Scientist: How can a helical minibinder grip a surface that mixes greasy side chains, exposed backbone and charged groups? That is the problem posed by this site on the chemotaxis phosphatase CheX-like domain-containing protein from Arenicella.

The target is: MKDLQHITTFLDGVSRYFAHVSKDRKSLELGTPYLVRNHEQLGLDLTGAIAISGKTKGFVFFSSSRALLKYLLLSLGESEFSDQYMSDIVGEVANTISGNVRKTLGPEFHISTPKVISGHLDNDSLKPERLSYVLPLKWRGNTAQLIVSLDSIDARE

The starting binder is: MDNKSKLKSYMQRLKKIYKRMKKLNVSDFFYKMFDAAYSYLRKYFSGGGSDDEGWIAFLNLKLQVHILEYFLDELEKEEKEEKEKQ

Modelled complex:
Amino acid sequence: MKDLQHITTFLDGVSRYFAHVSKDRKSLELGTPYLVRNHEQLGLDLTGAIAISGKTKGFVFFSSSRALLKYLLLSLGESEFSDQYMSDIVGEVANTISGNVRKTLGPEFHISTPKVISGHLDNDSLKPERLSYVLPLKWRGNTAQLIVSLDSIDARE
Amino acid sequence: MDNKSKLKSYMQRLKKIYKRMKKLNVSDFFYKMFDAAYSYLRKYFSGGGSDDEGWIAFLNLKLQVHILEYFLDELEKEEKEEKEKQ
Repeated sequence: MKDLQHITTFLDGVSRYFAHVSKDRKSLELGTPYLVRNHEQLGLDLTGAIAISGKTKGFVFFSSSRALLKYLLLSLGESEFSDQYMSDIVGEVANTISGNVRKTLGPEFHISTPKVISGHLDNDSLKPERLSYVLPLKWRGNTAQLIVSLDSIDARE
Repeated sequence: MDNKSKLKSYMQRLKKIYKRMKKLNVSDFFYKMFDAAYSYLRKYFSGGGSDDEGWIAFLNLKLQVHILEYFLDELEKEEKEEKEKQ
């Protein structure tokens, strides 16, 4: 199942991002990743969405509590926590994680600019027929999810 | 590959993973992942769900085993590098 190999690349991508921001590896707590079909309610307060195309199609979502985004903005030297700053940073996180993954998977793994979504993800964002990887995580005690929804996950079907 | 061969293969991989986890004195994250993998193994080989549910359970088993082996490989690499510095 070659397409499941991508998940360790996404785990590395998110781990490198937060290790860089916090300058340590202790602030990030990974939950147990799992696969679901799109019948569960996914998504937290704000989500940065990256469309994937090329060798595979789908989306990568970084979905976060507002509390995590506040700590992230503070860690980056920001003192404003407006809705615009929250939207910008959640999109930037999704973009940076996806860019880190693209560096490993190669140029045929095309990524879009981020789109920001409020609240739970719906069928327009998560196709009902597609499987998704969900990586629960906490950073400095605050929750987020990385959600990887790609056609290649279920390619043998 | 038939289900008996798949079961035997994944049982052996999980047995090896557990021994490696104990030897390396790993964090709780590994034990949670191991428990999840074993739960998916039971779900897949019990045969109680639909074909789609069985497929998803098998993919989750593959996922958890793959992730465990990946991180154990990384920890063993780090341990080897520390010994070479001595």

Colleague: The structures and outcomes we discuss are a model's predictions, unconfirmed by measurement. The binder's third helix makes most of the contacts, with help from its second.

Scientist: Binder His66 grazes target Leu4, Gln5 and Thr8, while Tyr70 rests on Thr8 and hydrogen-bonds to Asp12. How would H66N+Y70M fare?

Colleague: Likely on par with the start, which we keep. Both new residues meet target Leu4, and Met70 retains Thr8, perhaps offsetting the lost hydrogen bond.

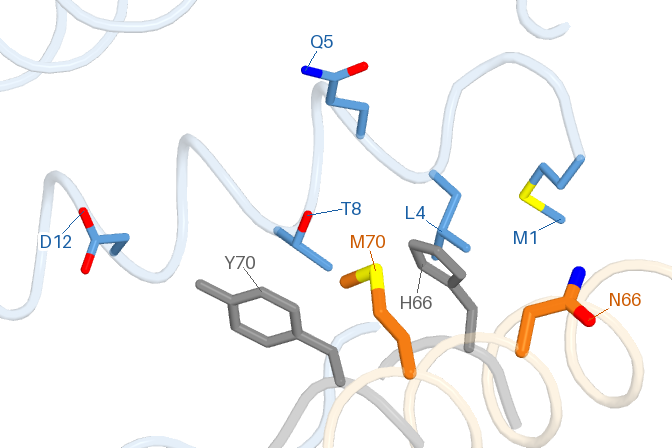
H66N+Y70M near target Leu4, Thr8 and Asp12, with old side chains gray, new ones orange and target residues blue. In every panel, a dashed line is a polar contact in that particular model; the text counts only contacts that most of the models share.

Scientist: Binder Leu63 nestles among target Ile7, Pro33, Tyr34 and Tyr133. True or false: L63R binds less tightly.

Colleague: True, and the predicted loss is large. No reliable bound arrangement emerges, probably because this greasy pocket cannot accommodate a charge.

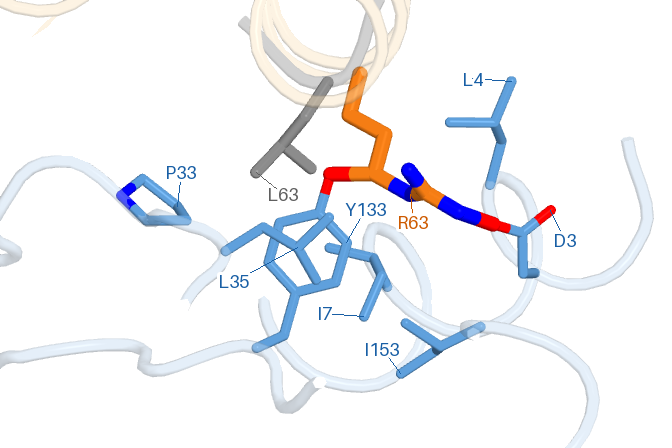
L63R with target Ile7, Pro33 and Tyr133.

Scientist: Binder Met33 lies against target Thr32 and Pro33. Should I order M33F?

Colleague: Expect about the same binding. The ring touches the same residues, apparently adding little, so Met33 stays.

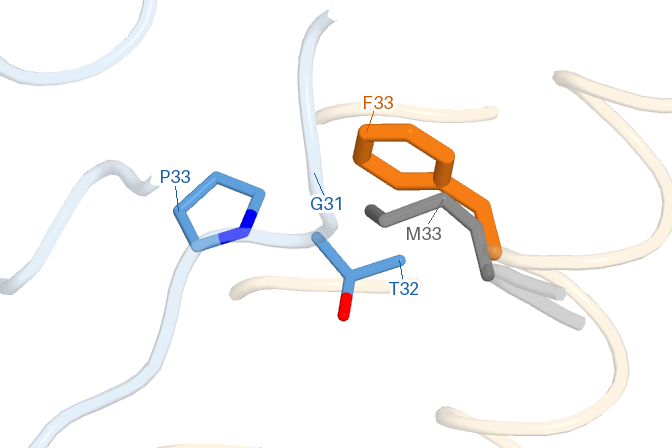
M33F with target Thr32 and Pro33.

Scientist: Binder Phe29 leans on target Leu30. How would F29E shift binding?

Colleague: It would probably not shift. Glutamate only brushes target Thr32, and binder Met33 loses target Pro33, yet those contacts seem dispensable here. We keep Phe29.

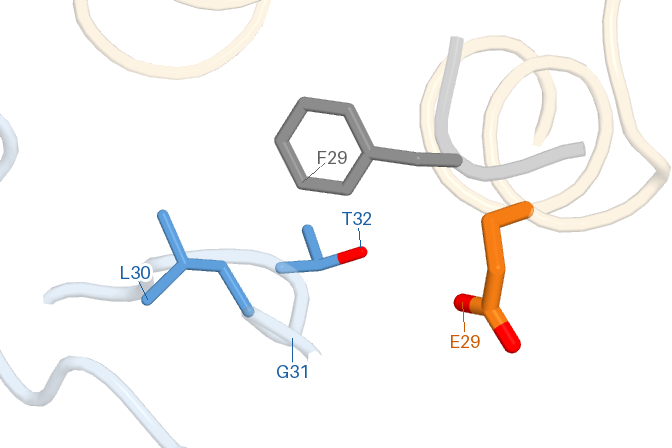
F29E with target Leu30 and Thr32.

Scientist: Binder Lys32 hardly reaches target Thr32. Does K32R diminish binding?

Colleague: No, predicted binding is enhanced, making this the best design so far. Arginine hydrogen-bonds to the backbone of target Leu30, which may secure that loop.

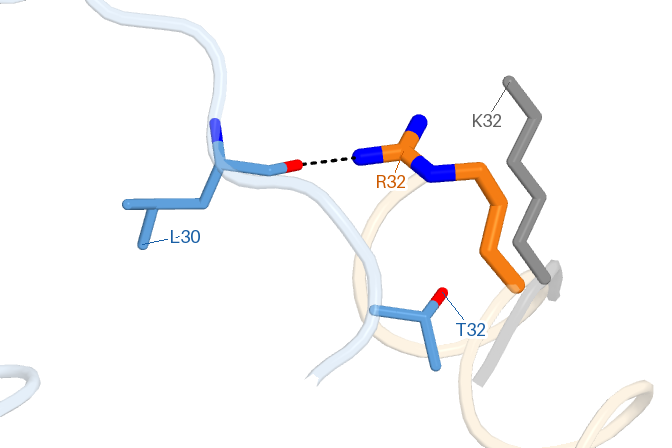
K32R with target Leu30 and Thr32.

Scientist: Binder Trp55 skims target Ala155, and Asn60 lies against target Leu35, hydrogen-bonding to its backbone. Should I worry about W55V+N60F?

Colleague: Yes, binding is predicted to worsen. The binder shifts, with Val55 grazing target Arg156 and Phe60 contacting Pro33, Tyr34, Leu35 and Tyr133. Losing asparagine's hydrogen bond could matter, but this mutant cannot separate the two mutations.

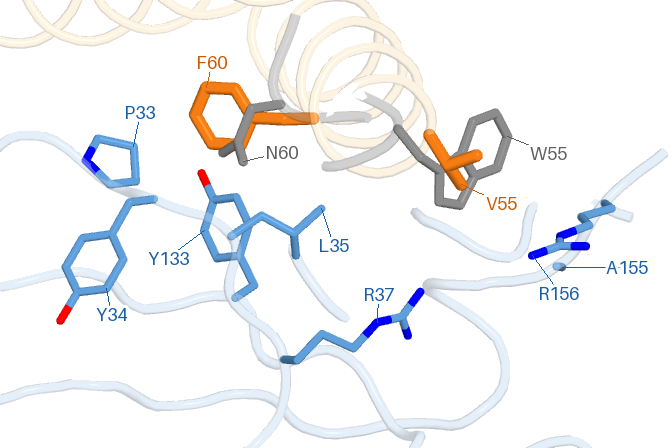
W55V+N60F with target Leu35, Tyr133 and Arg156.

Scientist: Binder Phe29 still sits on target Leu30. How would F29L compare with the best design so far?

Colleague: Likely worse. Leucine only skims target Leu30, Gly31 and Thr32, and binder Arg32 loses its hydrogen bond. The ring may support its neighbor.

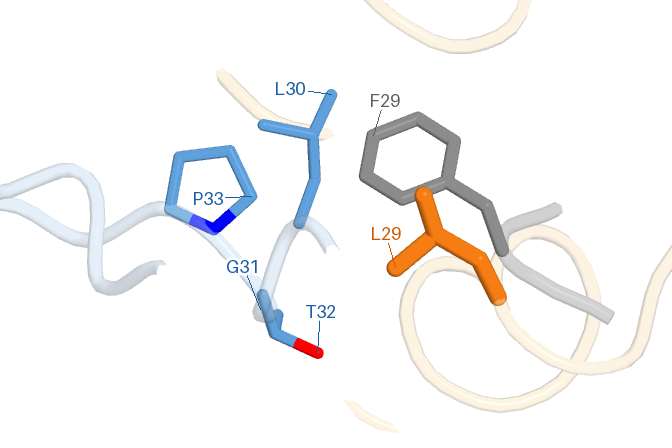
F29L with target Leu30, Gly31 and Thr32.

Scientist: True or false: with Arg32 present, replacing that ring on target Leu30 through F29E weakens binding.

Colleague: True, according to the prediction. Glutamate makes little contact, and both the Arg32 hydrogen bond and binder Met33's contact with target Pro33 disappear. This mutation was neutral earlier, so the ring's value seems to depend on its neighbors.

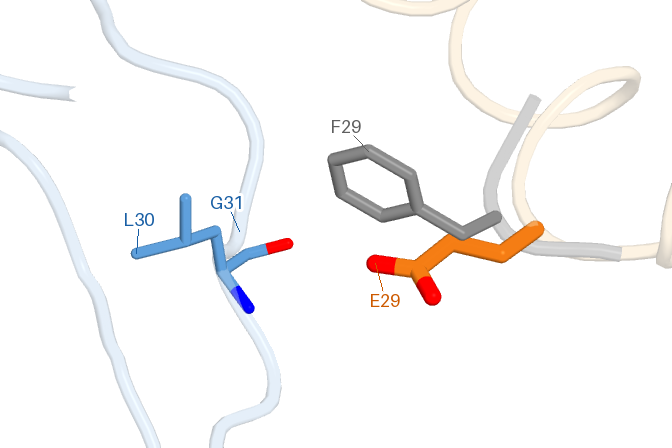
F29E with target Leu30 and Gly31, the old binder overlaid on the new pose.

Scientist: Binder His66 now rests on target Leu4. Is H66R worth ordering?

Colleague: Predicted binding drops. Arginine merely brushes target Met1, Leu4, Gln5 and Thr8, so a long, flexible side chain may settle poorly against this helix.

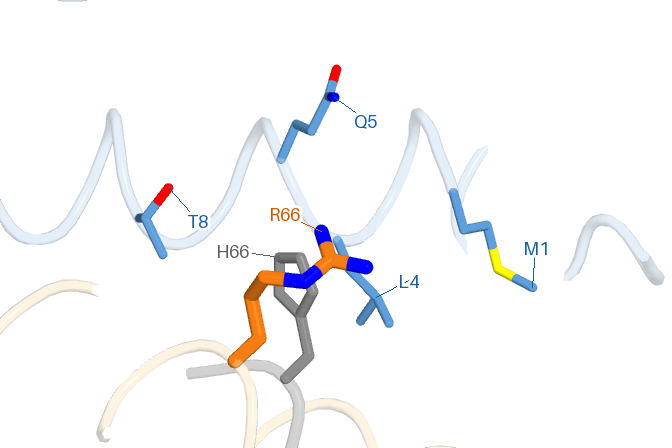
H66R with target Met1, Leu4, Gln5 and Thr8.

Scientist: Binder Asp35 has no lasting target contact, and Gln64 hydrogen-bonds to the backbone of target Pro33. What would D35A+Q64L do to binding?

Colleague: It would probably strengthen, and both mutations carry forward. Ala35 stays off the interface, while Leu64 meets target Thr32, although binder Met33 loses Thr32 and Leu59 loses target Leu35. Nonpolar packing may suit this loop, but alanine could also stabilize the binder's helix, so neither gets sole credit.

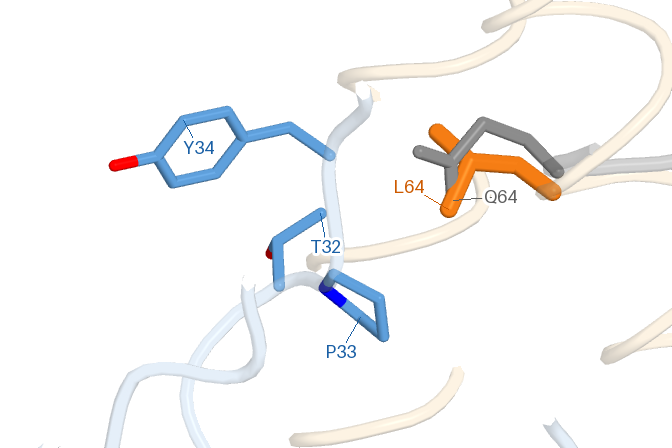
Q64L with target Thr32, Pro33 and Tyr34.

Scientist: Binder Arg32 has its hydrogen bond to target Leu30. Does R32D diminish binding?

Colleague: No, it is enhanced in the model, and this becomes the best design so far. Aspartate scarcely touches target Thr32. Binder Leu59 regains target Leu35, while Phe29 loses a contact with target Pro33. The contacts don't clearly explain the gain, but arginine's bond appears dispensable.

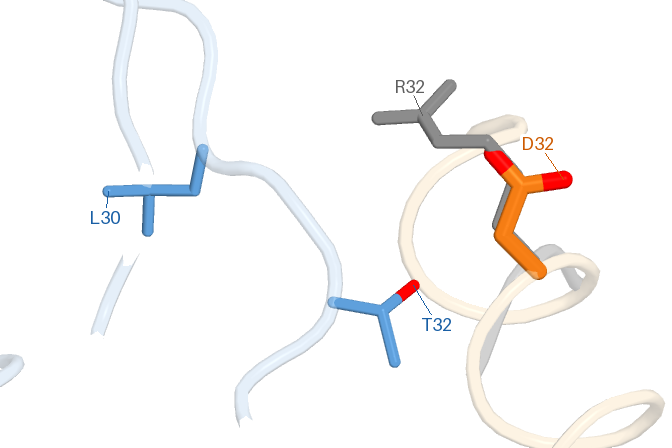
R32D with target Leu30 and Thr32.

Scientist: Binder Asn60 still bonds to the backbone of target Leu35. Could N60D wreck binding?

Colleague: Yes, it is predicted to worsen greatly. Aspartate keeps a backbone bond and the packing, but binder Met33, Ile56 and Ile67 each lose a contact. Burying a charge is probably costly, and aspartate lacks asparagine's ability to donate a side-chain hydrogen bond.

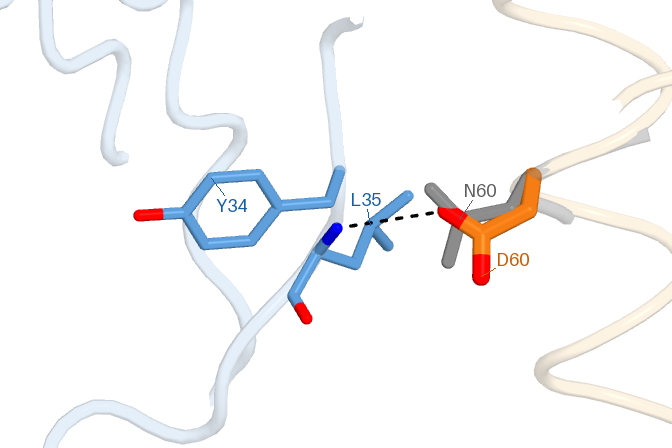
N60D with target Tyr34 and Leu35.

Scientist: Binder Met33 touches target Pro33, and Lys62 grazes target Leu4. How would M33I+K62D fare?

Colleague: Likely worse than the best design so far. Ile33 only skims the target loop, and Asp62 still grazes Leu4. Binder Phe29 loses target Gly31, and His66 loses a hydrogen bond to target Leu4's backbone. Either mutation could be responsible.

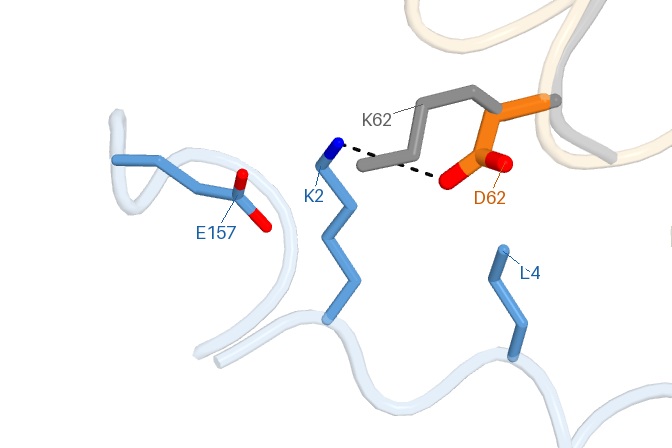
K62D with target Lys2, Leu4 and Glu157.

Scientist: Take binder Asn60 again, bonded to target Leu35. True or false: N60F alone binds less tightly.

Colleague: True, far less tightly in the model, which finds no convincing placement. With the aspartate result, this suggests that the target strand needs a small, neutral hydrogen-bonding partner.

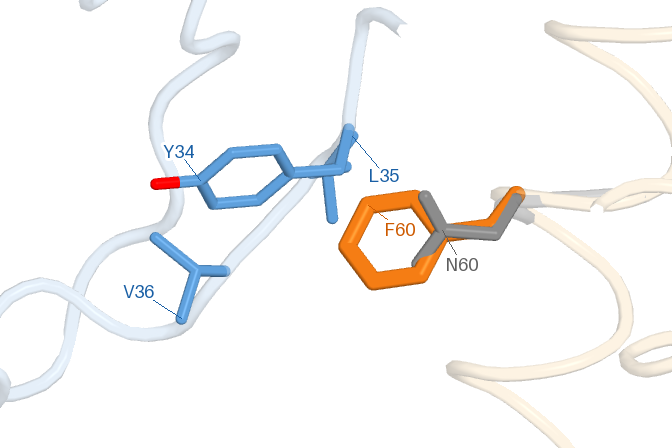
N60F with target Tyr34, Leu35 and Val36, overlaid on the earlier design's pose.

Scientist: Binder Phe29 covers target Leu30 and Gly31, and Asp52 forms a salt bridge with target Arg37. Should I order F29G+D52E?

Colleague: Expect binding to drop. Glu52 preserves the bridge, but Gly29 has no stable contact, and binder Ile56, Leu64 and Ile67 each lose one despite gains elsewhere. Removing the ring, glycine's flexibility or the longer acid could all contribute.

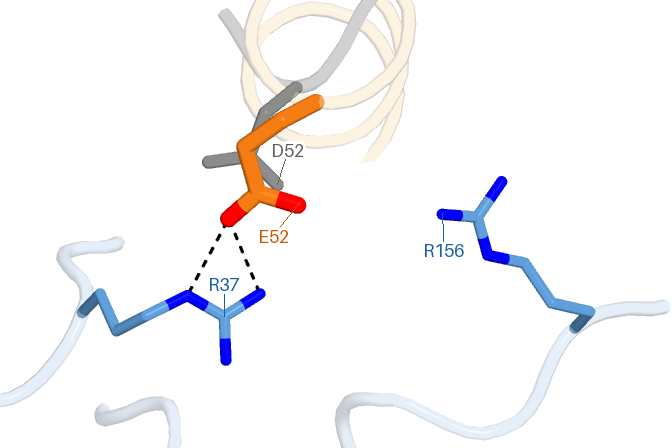
D52E with target Arg37 and Arg156.

Scientist: Binder Asp52 pairs with target Arg37, and Leu64 lies on target Thr32 and Pro33. How would D52N+L64F shift binding?

Colleague: It would likely weaken sharply. Phe64 keeps leucine's partners, but Asn52 loses the salt bridge, and binder Asn60 lets go of target Leu35. The missing charge or the bulkier ring may unseat the helix.

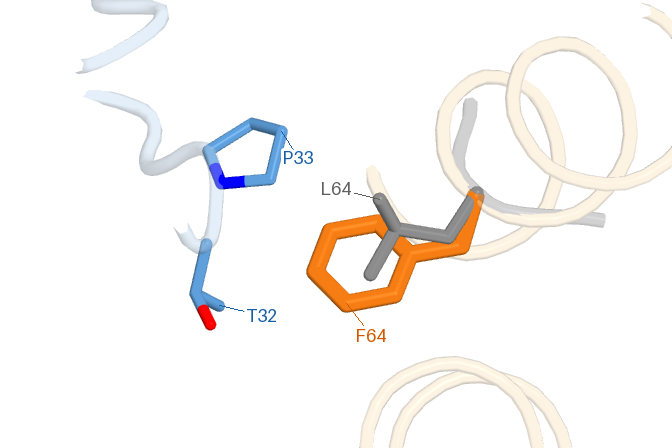
L64F with target Thr32 and Pro33.

Scientist: Which design comes out best overall?

Colleague: The one carrying K32D+D35A+Q64L relative to the start. It is predicted to bind far better, with a confidently modelled interface.

Its sequence is: MDNKSKLKSYMQRLKKIYKRMKKLNVSDFFYDMFAAAYSYLRKYFSGGGSDDEGWIAFLNLKLLVHILEYFLDELEKEEKEEKEKQ

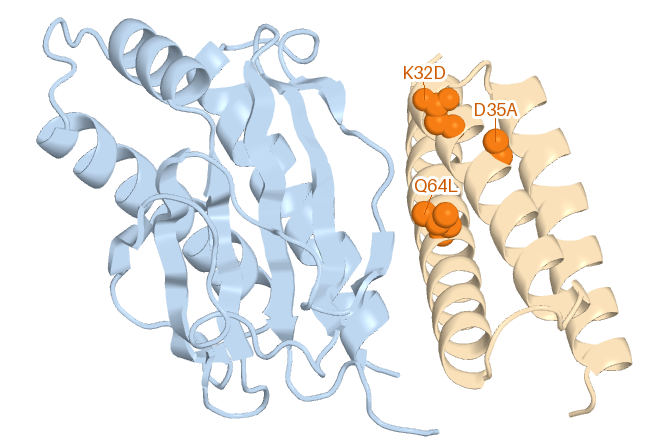
The final complex, with the target pale blue, the binder pale orange and side chains that differ from the start as orange spheres.

Scientist: So what does this target want from a binder?

Colleague: The predictions favor a nonpolar face on the third helix. Binder Leu63 fills the pocket around target Ile7, Pro33 and Tyr133, and Leu64, which arrived together with Ala35, covers target Thr32 and Pro33. Binder Ile56, Leu59, Ile67 and Phe71 extend that face, though none was mutated.

They also favor a neutral amide at binder position 60 for the backbone of target Leu35, histidine over arginine at 66, and probably aspartate at 52 opposite target Arg37. On the binder's second helix, they favor aspartate at 32 and phenylalanine at 29, although that ring's value depends on context. Above all, they argue against a charge like arginine's at 63, and against an acid or a bulky ring at 60.